# Substitutions in a nanobody modelled against a Methyloversatilis globin

The target is a bacterial-like globin family protein from Methyloversatilis.

Target sequence: MTSGATRPPSMFQQIGGEAPLRRLVNAFYDIVETHPDGAPVHALHQHGFGVAHLREAQFEFLCGFLGGPRYYAERMGHANLRQMHAHVAISQEEIVSWLRCMVHAIEATDIPMDVAPKLMQHLTRAAEALKNRP

Starting nanobody (the binder), numbered sequentially along the chain: QVQLQESGGGSVQAGGSLTLSCAASGYRKLTLEDGWFRQAPGKENEGVAAINIYGPSTTYADSVKGRFTISRDNAKDTVYLRMNSLKPEDTAIYYCASGAFSLRNPDGADYWGQGTQVTVSS

Computed backbone of the complex, before any changes:
Amino acid sequence: MTSGATRPPSMFQQIGGEAPLRRLVNAFYDIVETHPDGAPVHALHQHGFGVAHLREAQFEFLCGFLGGPRYYAERMGHANLRQMHAHVAISQEEIVSWLRCMVHAIEATDIPMDVAPKLMQHLTRAAEALKNRP
Amino acid sequence: QVQLQESGGGSVQAGGSLTLSCAASGYRKLTLEDGWFRQAPGKENEGVAAINIYGPSTTYADSVKGRFTISRDNAKDTVYLRMNSLKPEDTAIYYCASGAFSLRNPDGADYWGQGTQVTVSS
């Protein structure tokens, strides 16, 4: 008996909900700190917040972004990606760095491989919308 | 097993055009970029162009901007390099690559083709 028979499952449901997403976010930040592909993103993080704050904020945002609980929007009053990044210089280099680290994180965690390409499509669209430098 | 198969290389006079293709077959792990590198005799590998396979983003080496265009047909799992206004210095073996890499850092390329020769005569 399935509760989702009349509506397609959200991306959040397809990846398995909060626990897998939190594992993905934690793996992502570990990779940002240690992998050469993460250096541009790591440099951005060192100018603002500690990594622990970034992990929770990104987890909260991605929950809502993927169709799950809207933790970030409820706490912050909005979830506008461009507004969230208005004071940060984001070029193609940072976007690609972020996406590469996400590929590594997906491979290092239990995200279903039949879902991973679709997840990357959503993440790529969101990341490329943040570009505010040539 | 994954294979990247380049085609479309050959000889052309300066000012001419060629289009390279790279078709992927078999299972491959999650990747982010498809792209082209080239190696001229006595020179190191040079990144030429790359495309994000999930979106429209492309990058090019300064030496080819405005002359080369990378594109992708997702239904055919094939990436193309249209090369216009070719110069003798474009003579090289061209390799396609797939992975999570940049033009300046090819170490993230998980899959490589065997290469196709492009020769541009003056």
């Amino acid at each position: 008996m399935t509760s989702g028979a009349t509506r397609p499952p959200s991306m959040f449901q397809q990846i398995g909900g909060e626990a897998p997403l939190r594992r993905l976010v934690n793996a992502f930040y570990d990779i940002v700190e240690t992998h050469p592909d993460g250096a541009p993103v790591h440099a951005l993080h060192q100018h603002g917040f500690g990594v622990a704050h970034l992990r929770e904020a990104q987890f909260e945002f991605l929950c809502g972004f993927l169709g799950g609980p809207r933790y970030y929007a409820e706490r912050m009053g909005h979830a506008n990606l461009r507004q969230m990044h208005a004071h940060v210089a984001i070029s193609q280099e940072e976007i690609v760095s972020w996406l590469r680290c996400m590929v590594h994180a997906i491979e290092a965690t239990d995200i279903p491989m039949d879902v991973a390409p679709k997840l990357m499509q959503h993440l790529t669209r969101a990341a490329e919308a943040l570009k505010n430098r040539p | 097993q994954v294979q990247l198969q380049e085609s479309g290389g050959g000889s052309v006079q300066a000012g001419g055009s060629l289009t390279l293709s790279c078709a992927a077959s078999g299972y491959r792990k999650l990747t982010l970029e498809d792209g082209w590198f080239r190696q001229a005799p006595g020179k190191e590998n040079e990144g030429v162009a790359a495309i994000n396979i999930y979106g429209p983003s492309t990058t090019y080496a300064d030496s080819v901007k405005g002359r080369f265009t990378i594109s992708r047909d997702n239904a055919k799992d094939t990436v193309y390099l249209r090369m216009n206004s070719l110069k003798p210095e474009d003579t090289a073996i061209y390799y396609c690559a797939s992975g999570a890499f940049s033009l300046r850092n090819p170490d993230g390329a998980d899959y490589w083709g065997q290469g196709t020769q492009v020769t541009v005569s003056s």

All structures and binding effects described here are computed rather than measured, and experiments could show something different.

## Round 1: Y54H, S57Q, S102E and R104K

With these four substitutions, the binder is predicted to bind far worse than the starting design. In the original CDR2, Y54 lies against target P117, M120, Q121 and T124, and S57 forms a hydrogen bond with target Q92. In CDR3, S102 only grazes target R100, and the binder's R104 has no lasting contact.

The variant cannot be placed reliably on the target, so its contacts are unknown. Histidine's smaller, more polar ring may cover the tyrosine's patch poorly, and glutamine may be too long for position 57, but neither effect is isolated. The starting sequence remains the working design.

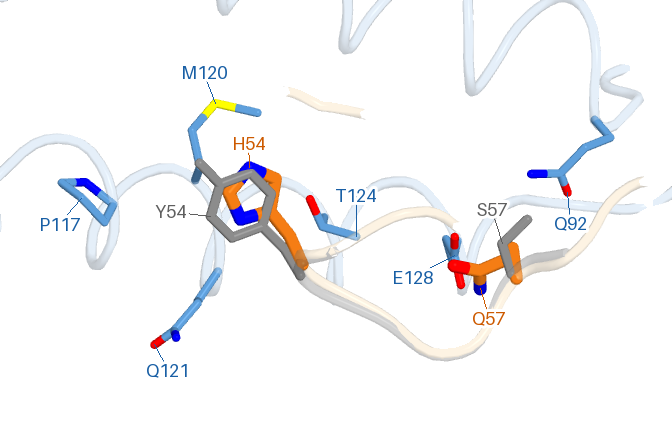
Y54H and S57Q, with the variant laid onto the earlier pose, showing old side chains in gray, new ones in orange and target Q92, P117, M120, Q121, T124 and E128 in blue. Each close-up shows one of several predicted models, with close polar atoms joined by dashes; only those that persist from model to model count as bonds in the text.

## Round 2: K29N

The modelled interaction gets much weaker with K29N alone. The binder's K29, in CDR1, makes only marginal contact with target E107, and the asparagine variant has no dependable bound structure. So light a contact does not readily explain the loss. Lysine may offer a longer-range attraction to the glutamate, or help shape the loop that presents the neighbouring L30. K29 stays.

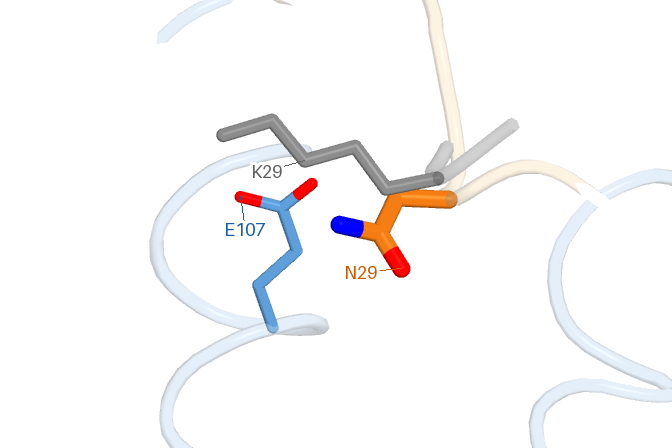
K29N in the binder, shown with target E107.

## Round 3: N52I

Placing isoleucine at position 52 in CDR2 makes the modelled interaction much stronger. The original asparagine brushes target L99, T124 and E128. Isoleucine keeps these light contacts and also reaches target Q92 and V96.

Although no close packing appears, a hydrocarbon side chain plausibly suits the helical surface around target V96 and L99 better than an amide, which gives up hydrogen bonds to water when it is shielded. N52I enters the working design.

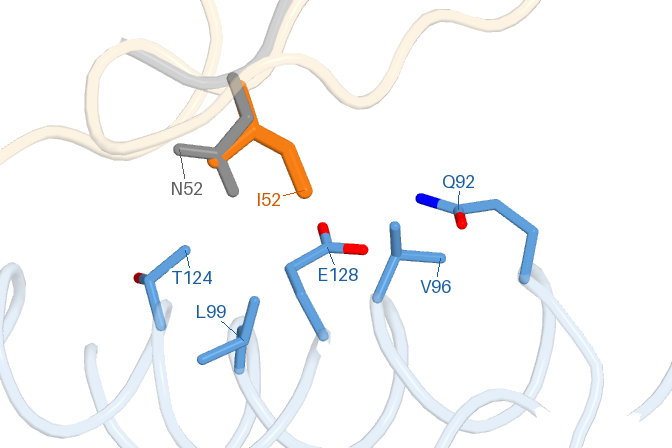
N52I among target Q92, V96, L99, T124 and E128.

## Round 4: L30R, L32I and F101T

This combination is predicted to bind far worse than the working design. In CDR1, L30 nestles against a hydrophobic patch formed by target V103, I106, A116, P117 and M120, while L32 rests on target L99 and R100. In CDR3, F101 makes a backbone hydrogen bond to target R100.

No trustworthy complex emerges for the variant. Arginine at position 30 is a likely contributor, since it would bring a charge into nonpolar surroundings. Isoleucine and threonine both branch close to the backbone and could also disturb their loops. The effects cannot be separated, and all three substitutions are dropped.

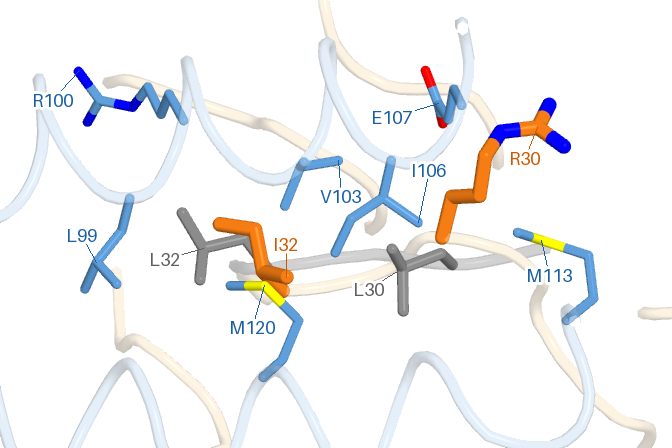
L30R and L32I, with the variant laid onto the earlier pose, beside target L99, R100, V103, I106, E107, M113 and M120.

## Round 5: R28K, E33L, G55S and A100L

Predicted binding is better with this set. In CDR3, A100 only skims target D37, V103 and H104, whereas the binder's new L100 sits firmly against target R100, V103 and H104 and gains a backbone hydrogen bond to that arginine. In CDR2, G55 lightly touches target T124, and the serine that replaces it forms a hydrogen bond with target E128.

E33L in CDR1 gives up a salt bridge to target R100, leaving only faint contact with it and with target V96. Binder position 28 has no persistent contact as either arginine or lysine. The added packing and hydrogen bonds may outweigh the lost ion pair, though no single substitution can be credited. All four are carried forward.

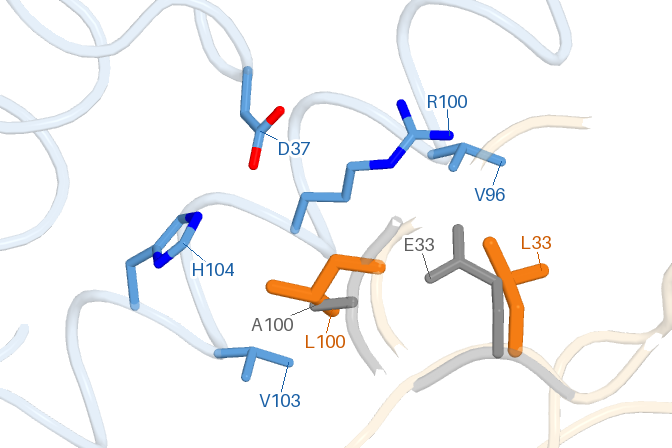
A100L and E33L with target D37, V96, R100, V103 and H104.

## Round 6: I53V, P56G, P106S and A109V

These substitutions leave the modelled interaction essentially unchanged. Binder positions 53 and 56 in CDR2, and 106 and 109 in CDR3, make no sustained contact with the target before or after. Replacing prolines could loosen the loops, but no net effect is apparent. The working design stays as it is.

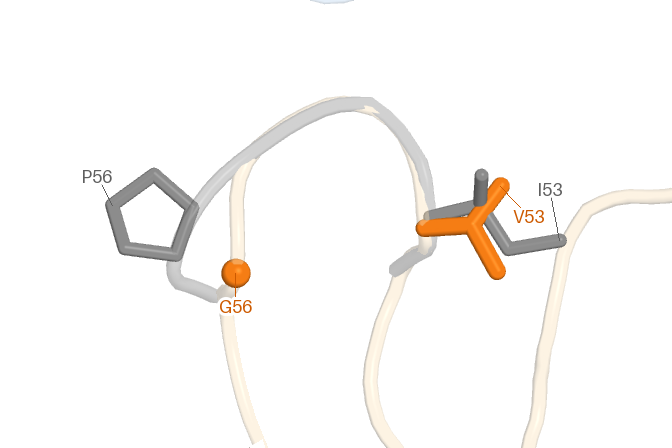
I53V and P56G, with no target residue near enough to be drawn.

## Round 7: L32I, S57E and L100K

The modelled interaction gets far weaker when these three are combined. They alter the binder's L32, which lies against target L99 and R100; its S57, which bonds to target Q92; and its L100, which meets target R100, V103 and H104. The variant's position on the target is too uncertain to assign new contacts.

Charge repulsion is one possible cause, since lysine at position 100 would approach target R100 and glutamate at position 57 could approach target E128. L32I also appears in round 4, but is never tested alone. None of the three is kept.

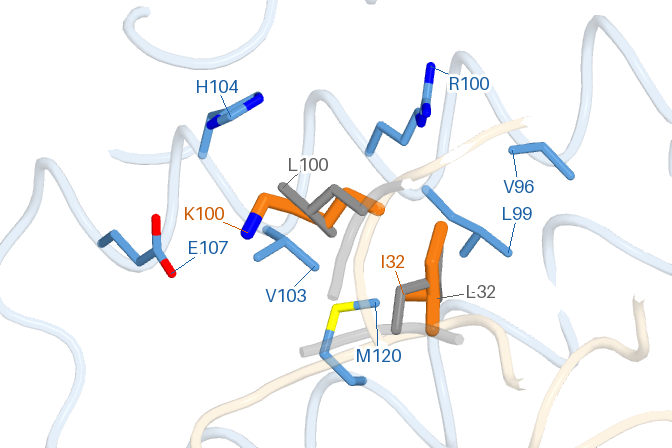
L100K and L32I near target V96, L99, R100, V103, H104, E107 and M120.

## Round 8: A109V

On its own, A109V is predicted to bind about as well as the working design. Neither alanine nor valine at this CDR3 position engages the target, so the extra methyl groups apparently have nothing there to fill. The result agrees with round 6, and alanine is retained.

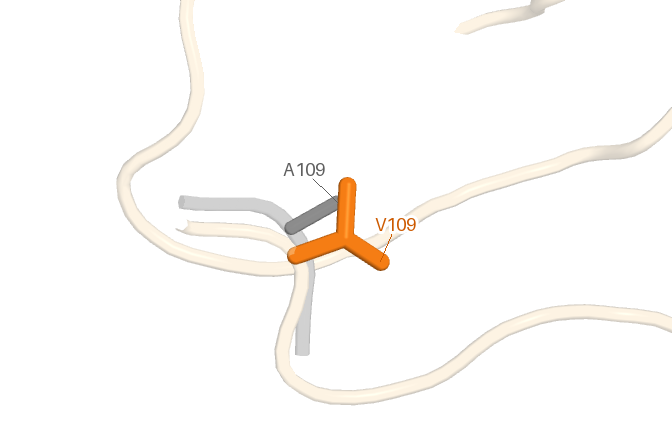
A109V, with no target residue within drawing range.

## Round 9: S55N, L100F and S102Y

A large fall in predicted binding follows these substitutions. Each enlarges a binder residue at the interface: S55 bonds to target E128, L100 fits against target R100, V103 and H104, and S102 just reaches target R100. No reliable binding arrangement is found afterwards.

Two new aromatic rings close together in CDR3 may crowd the target helix, and asparagine may not reproduce the serine's hydrogen bond. Which matters more is unresolved, and the set is discarded.

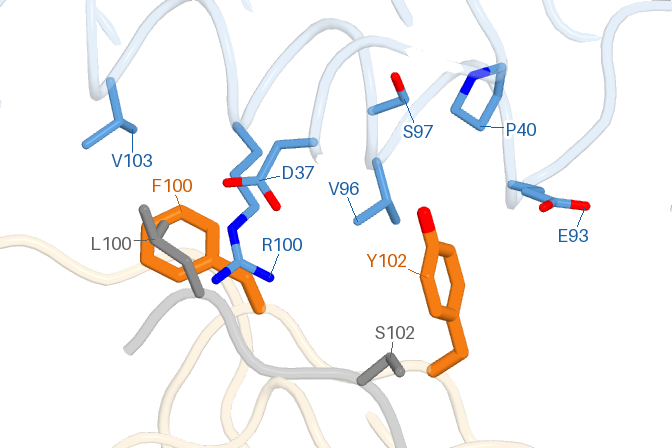
L100F and S102Y alongside target D37, P40, E93, V96, S97, R100 and V103.

## Round 10: S57R

The S57R variant is predicted to bind far worse. The binder's serine forms a hydrogen bond with target Q92. Arginine loses that bond and instead lies against target E128, making a salt bridge with it, while its positive charge comes close to target K131.

Repulsion from the lysine, the lost hydrogen bond and the added bulk may together outweigh the new ion pair. A salt bridge therefore has to be judged along with its surroundings. S57 remains in the working design.

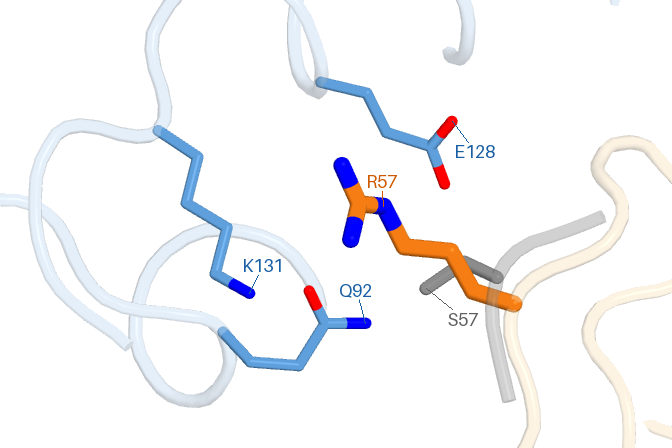
S57R with target Q92, E128 and K131.

## Round 11: D110K

Reversing the charge at CDR3 position 110 makes little difference to the modelled interaction. The binder's aspartate has no regular partner on the target, whereas lysine forms a salt bridge with target E107. The cost of stripping water from both charges and ordering a flexible side chain may offset the attraction. D110K is not adopted.

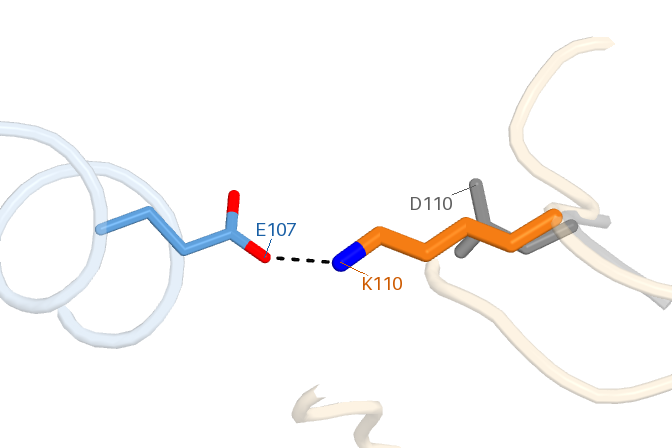
D110K opposite target E107.

## Round 12: T31V, L33Q, A109V and D110K

Together, these substitutions make the modelled interaction weaker. In CDR1, T31V loses a light touch on target V103, while glutamine at position 33 skims target V96 and R100 much as leucine does. V109 makes no lasting contact, and K110 again pairs with target E107. Elsewhere, the binder's L100 loses its backbone hydrogen bond to target R100.

Because A109V and D110K are each about neutral alone, suspicion falls on the CDR1 pair, which may shift how the adjacent CDR3 meets the target. The working design is unchanged.

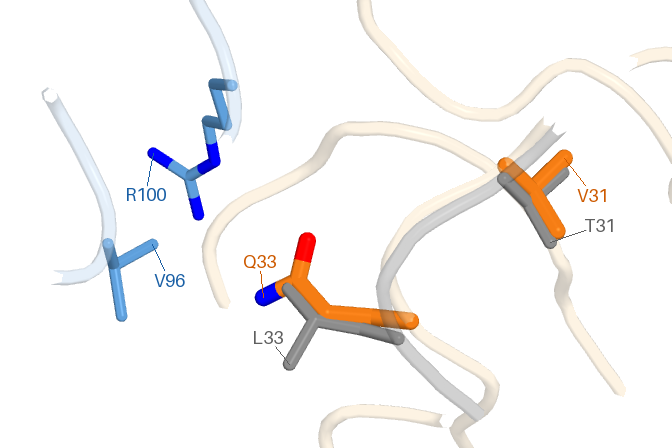
L33Q and T31V with target V96 and R100.

## Round 13: Y54L, L100I and F101S

This variant is predicted to bind much worse. The binder's Y54 covers target P117, M120, Q121 and T124, its L100 lies against target R100, V103 and H104, and the backbones of both L100 and F101 bond to target R100. After substitution, the binder has no well-defined placement.

Leucine lacks tyrosine's broad, flat face, and the other two changes may reshape the stretch of CDR3 that holds the target arginine. As in rounds 1 and 4, losing an aromatic residue's original side chain accompanies the decline without being shown to cause it. The set is not retained.

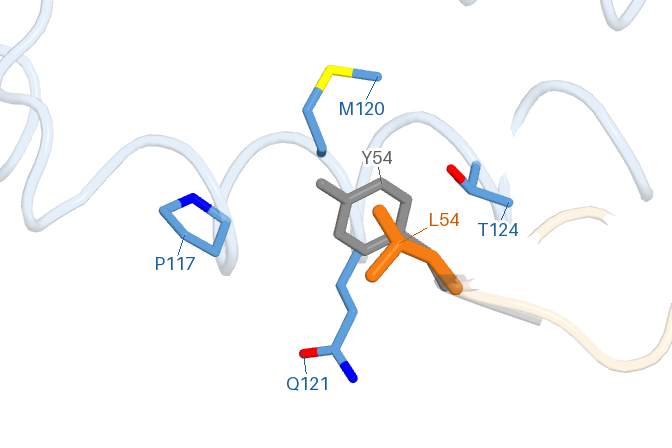
Y54L against target P117, M120, Q121 and T124.

## Round 14: T31N, S57D, L100I and S102N

The modelled interaction gets markedly weaker with these four changes. In the binder, N31 loses threonine's slight contact with target V103. D57 keeps the hydrogen bond to target Q92 and sits snugly against it, but brings a negative charge near target E128. I100 retains the backbone hydrogen bond and the contacts with target V103 and H104, yet no longer lies against target R100. N102 presses on that arginine more closely than serine does.

Repulsion at position 57 and a poorer fit at position 100 are plausible causes, although neither is isolated. None of these substitutions goes forward.

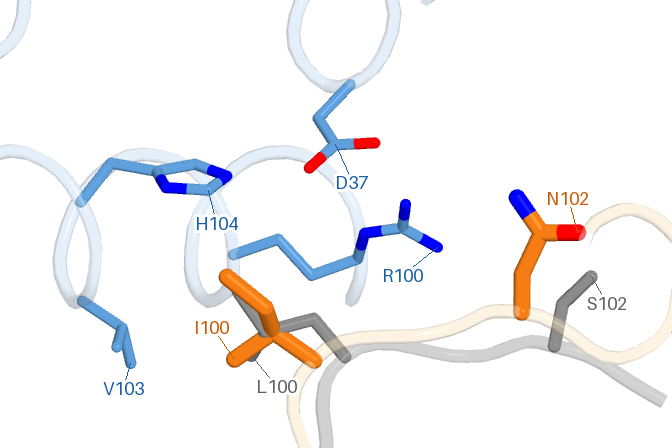
L100I and S102N with target D37, R100, V103 and H104.

## Round 15: L100E

With L100E as the only change, the binder is predicted to bind worse. Like leucine, glutamate makes the backbone hydrogen bond to target R100 and lies against target R100, V103 and H104, so the contacts alone do not explain the decline.

No salt bridge to the arginine appears. The carboxylate may therefore be partly shielded from water beside target V103 without adequate compensation, a cost that leucine avoids. The binder keeps L100.

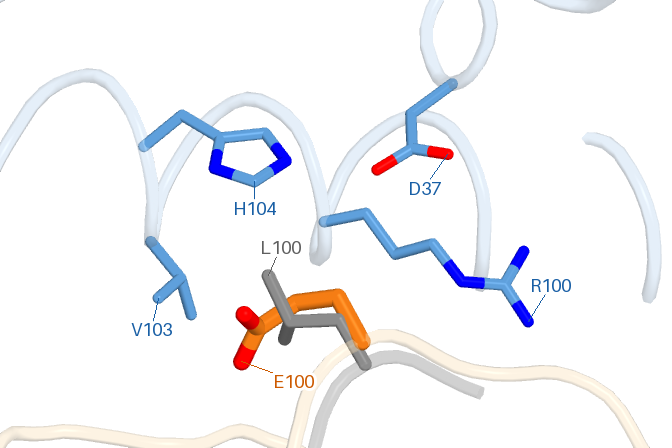
L100E among target D37, R100, V103 and H104.

## Round 16: I53V, P56G and D110R

The modelled interaction gets stronger with this combination. Binder positions 53 and 56 remain without stable target contacts, while R110 forms a salt bridge to target E107 that the aspartate cannot make.

Arginine's broad guanidinium group may pair with the glutamate more effectively than lysine does in round 11. The neutral result for the set containing I53V and P56G in round 6 also points toward D110R. However, D110R is never tested alone, and the CDR2 changes may contribute. All three join the working design.

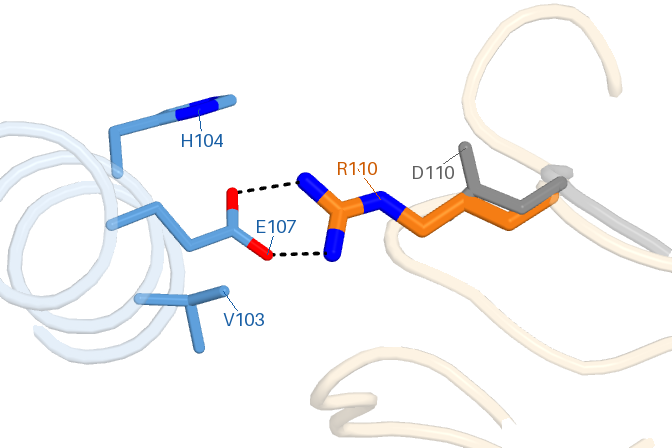
D110R with target V103, H104 and E107.

## The final design

The design from round 16 is the best overall and is predicted to bind far better than the start, with a confidently modelled interface. It carries R28K, E33L, N52I, I53V, G55S, P56G, A100L and D110R. In this complex, the binder's S57 forms its hydrogen bond with target E128 rather than Q92.

Final sequence: QVQLQESGGGSVQAGGSLTLSCAASGYKKLTLLDGWFRQAPGKENEGVAAIIVYSGSTTYADSVKGRFTISRDNAKDTVYLRMNSLKPEDTAIYYCASGLFSLRNPDGARYWGQGTQVTVSS

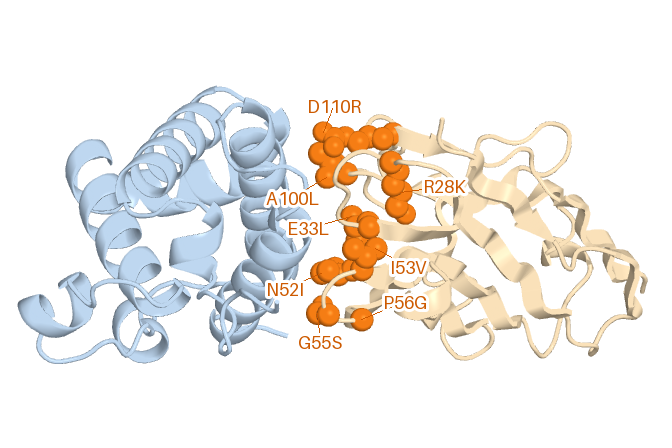
The whole final complex, with the target in pale blue, the binder in pale orange and the side chains that differ from the start as orange spheres.

## What the predictions favor for this target

The predictions favor nonpolar and aromatic side chains against the target's helices. Binder L30 covers the patch around target V103, I106 and M120, L32 meets target L99 and R100, and Y54 spans the surface from target P117 to T124. These preferences rest on their contacts and on grouped substitutions. Single substitutions give firmer support for isoleucine over asparagine at binder position 52, leucine over glutamate at 100, and lysine over asparagine at 29.

Polar contacts complete the modelled interface. The backbones of binder L100 and F101 hold target R100, small hydroxyl side chains at binder positions 55 and 57 bond to target E128, and binder R110 pairs with target E107.

The predictions argue against charge at binder position 100, and probably at 30, and every variant with a larger residue at 57 fares much worse. They also discourage adding salt bridges for their own sake, since predicted binding can improve when one is lost and stay level or fall when one is gained.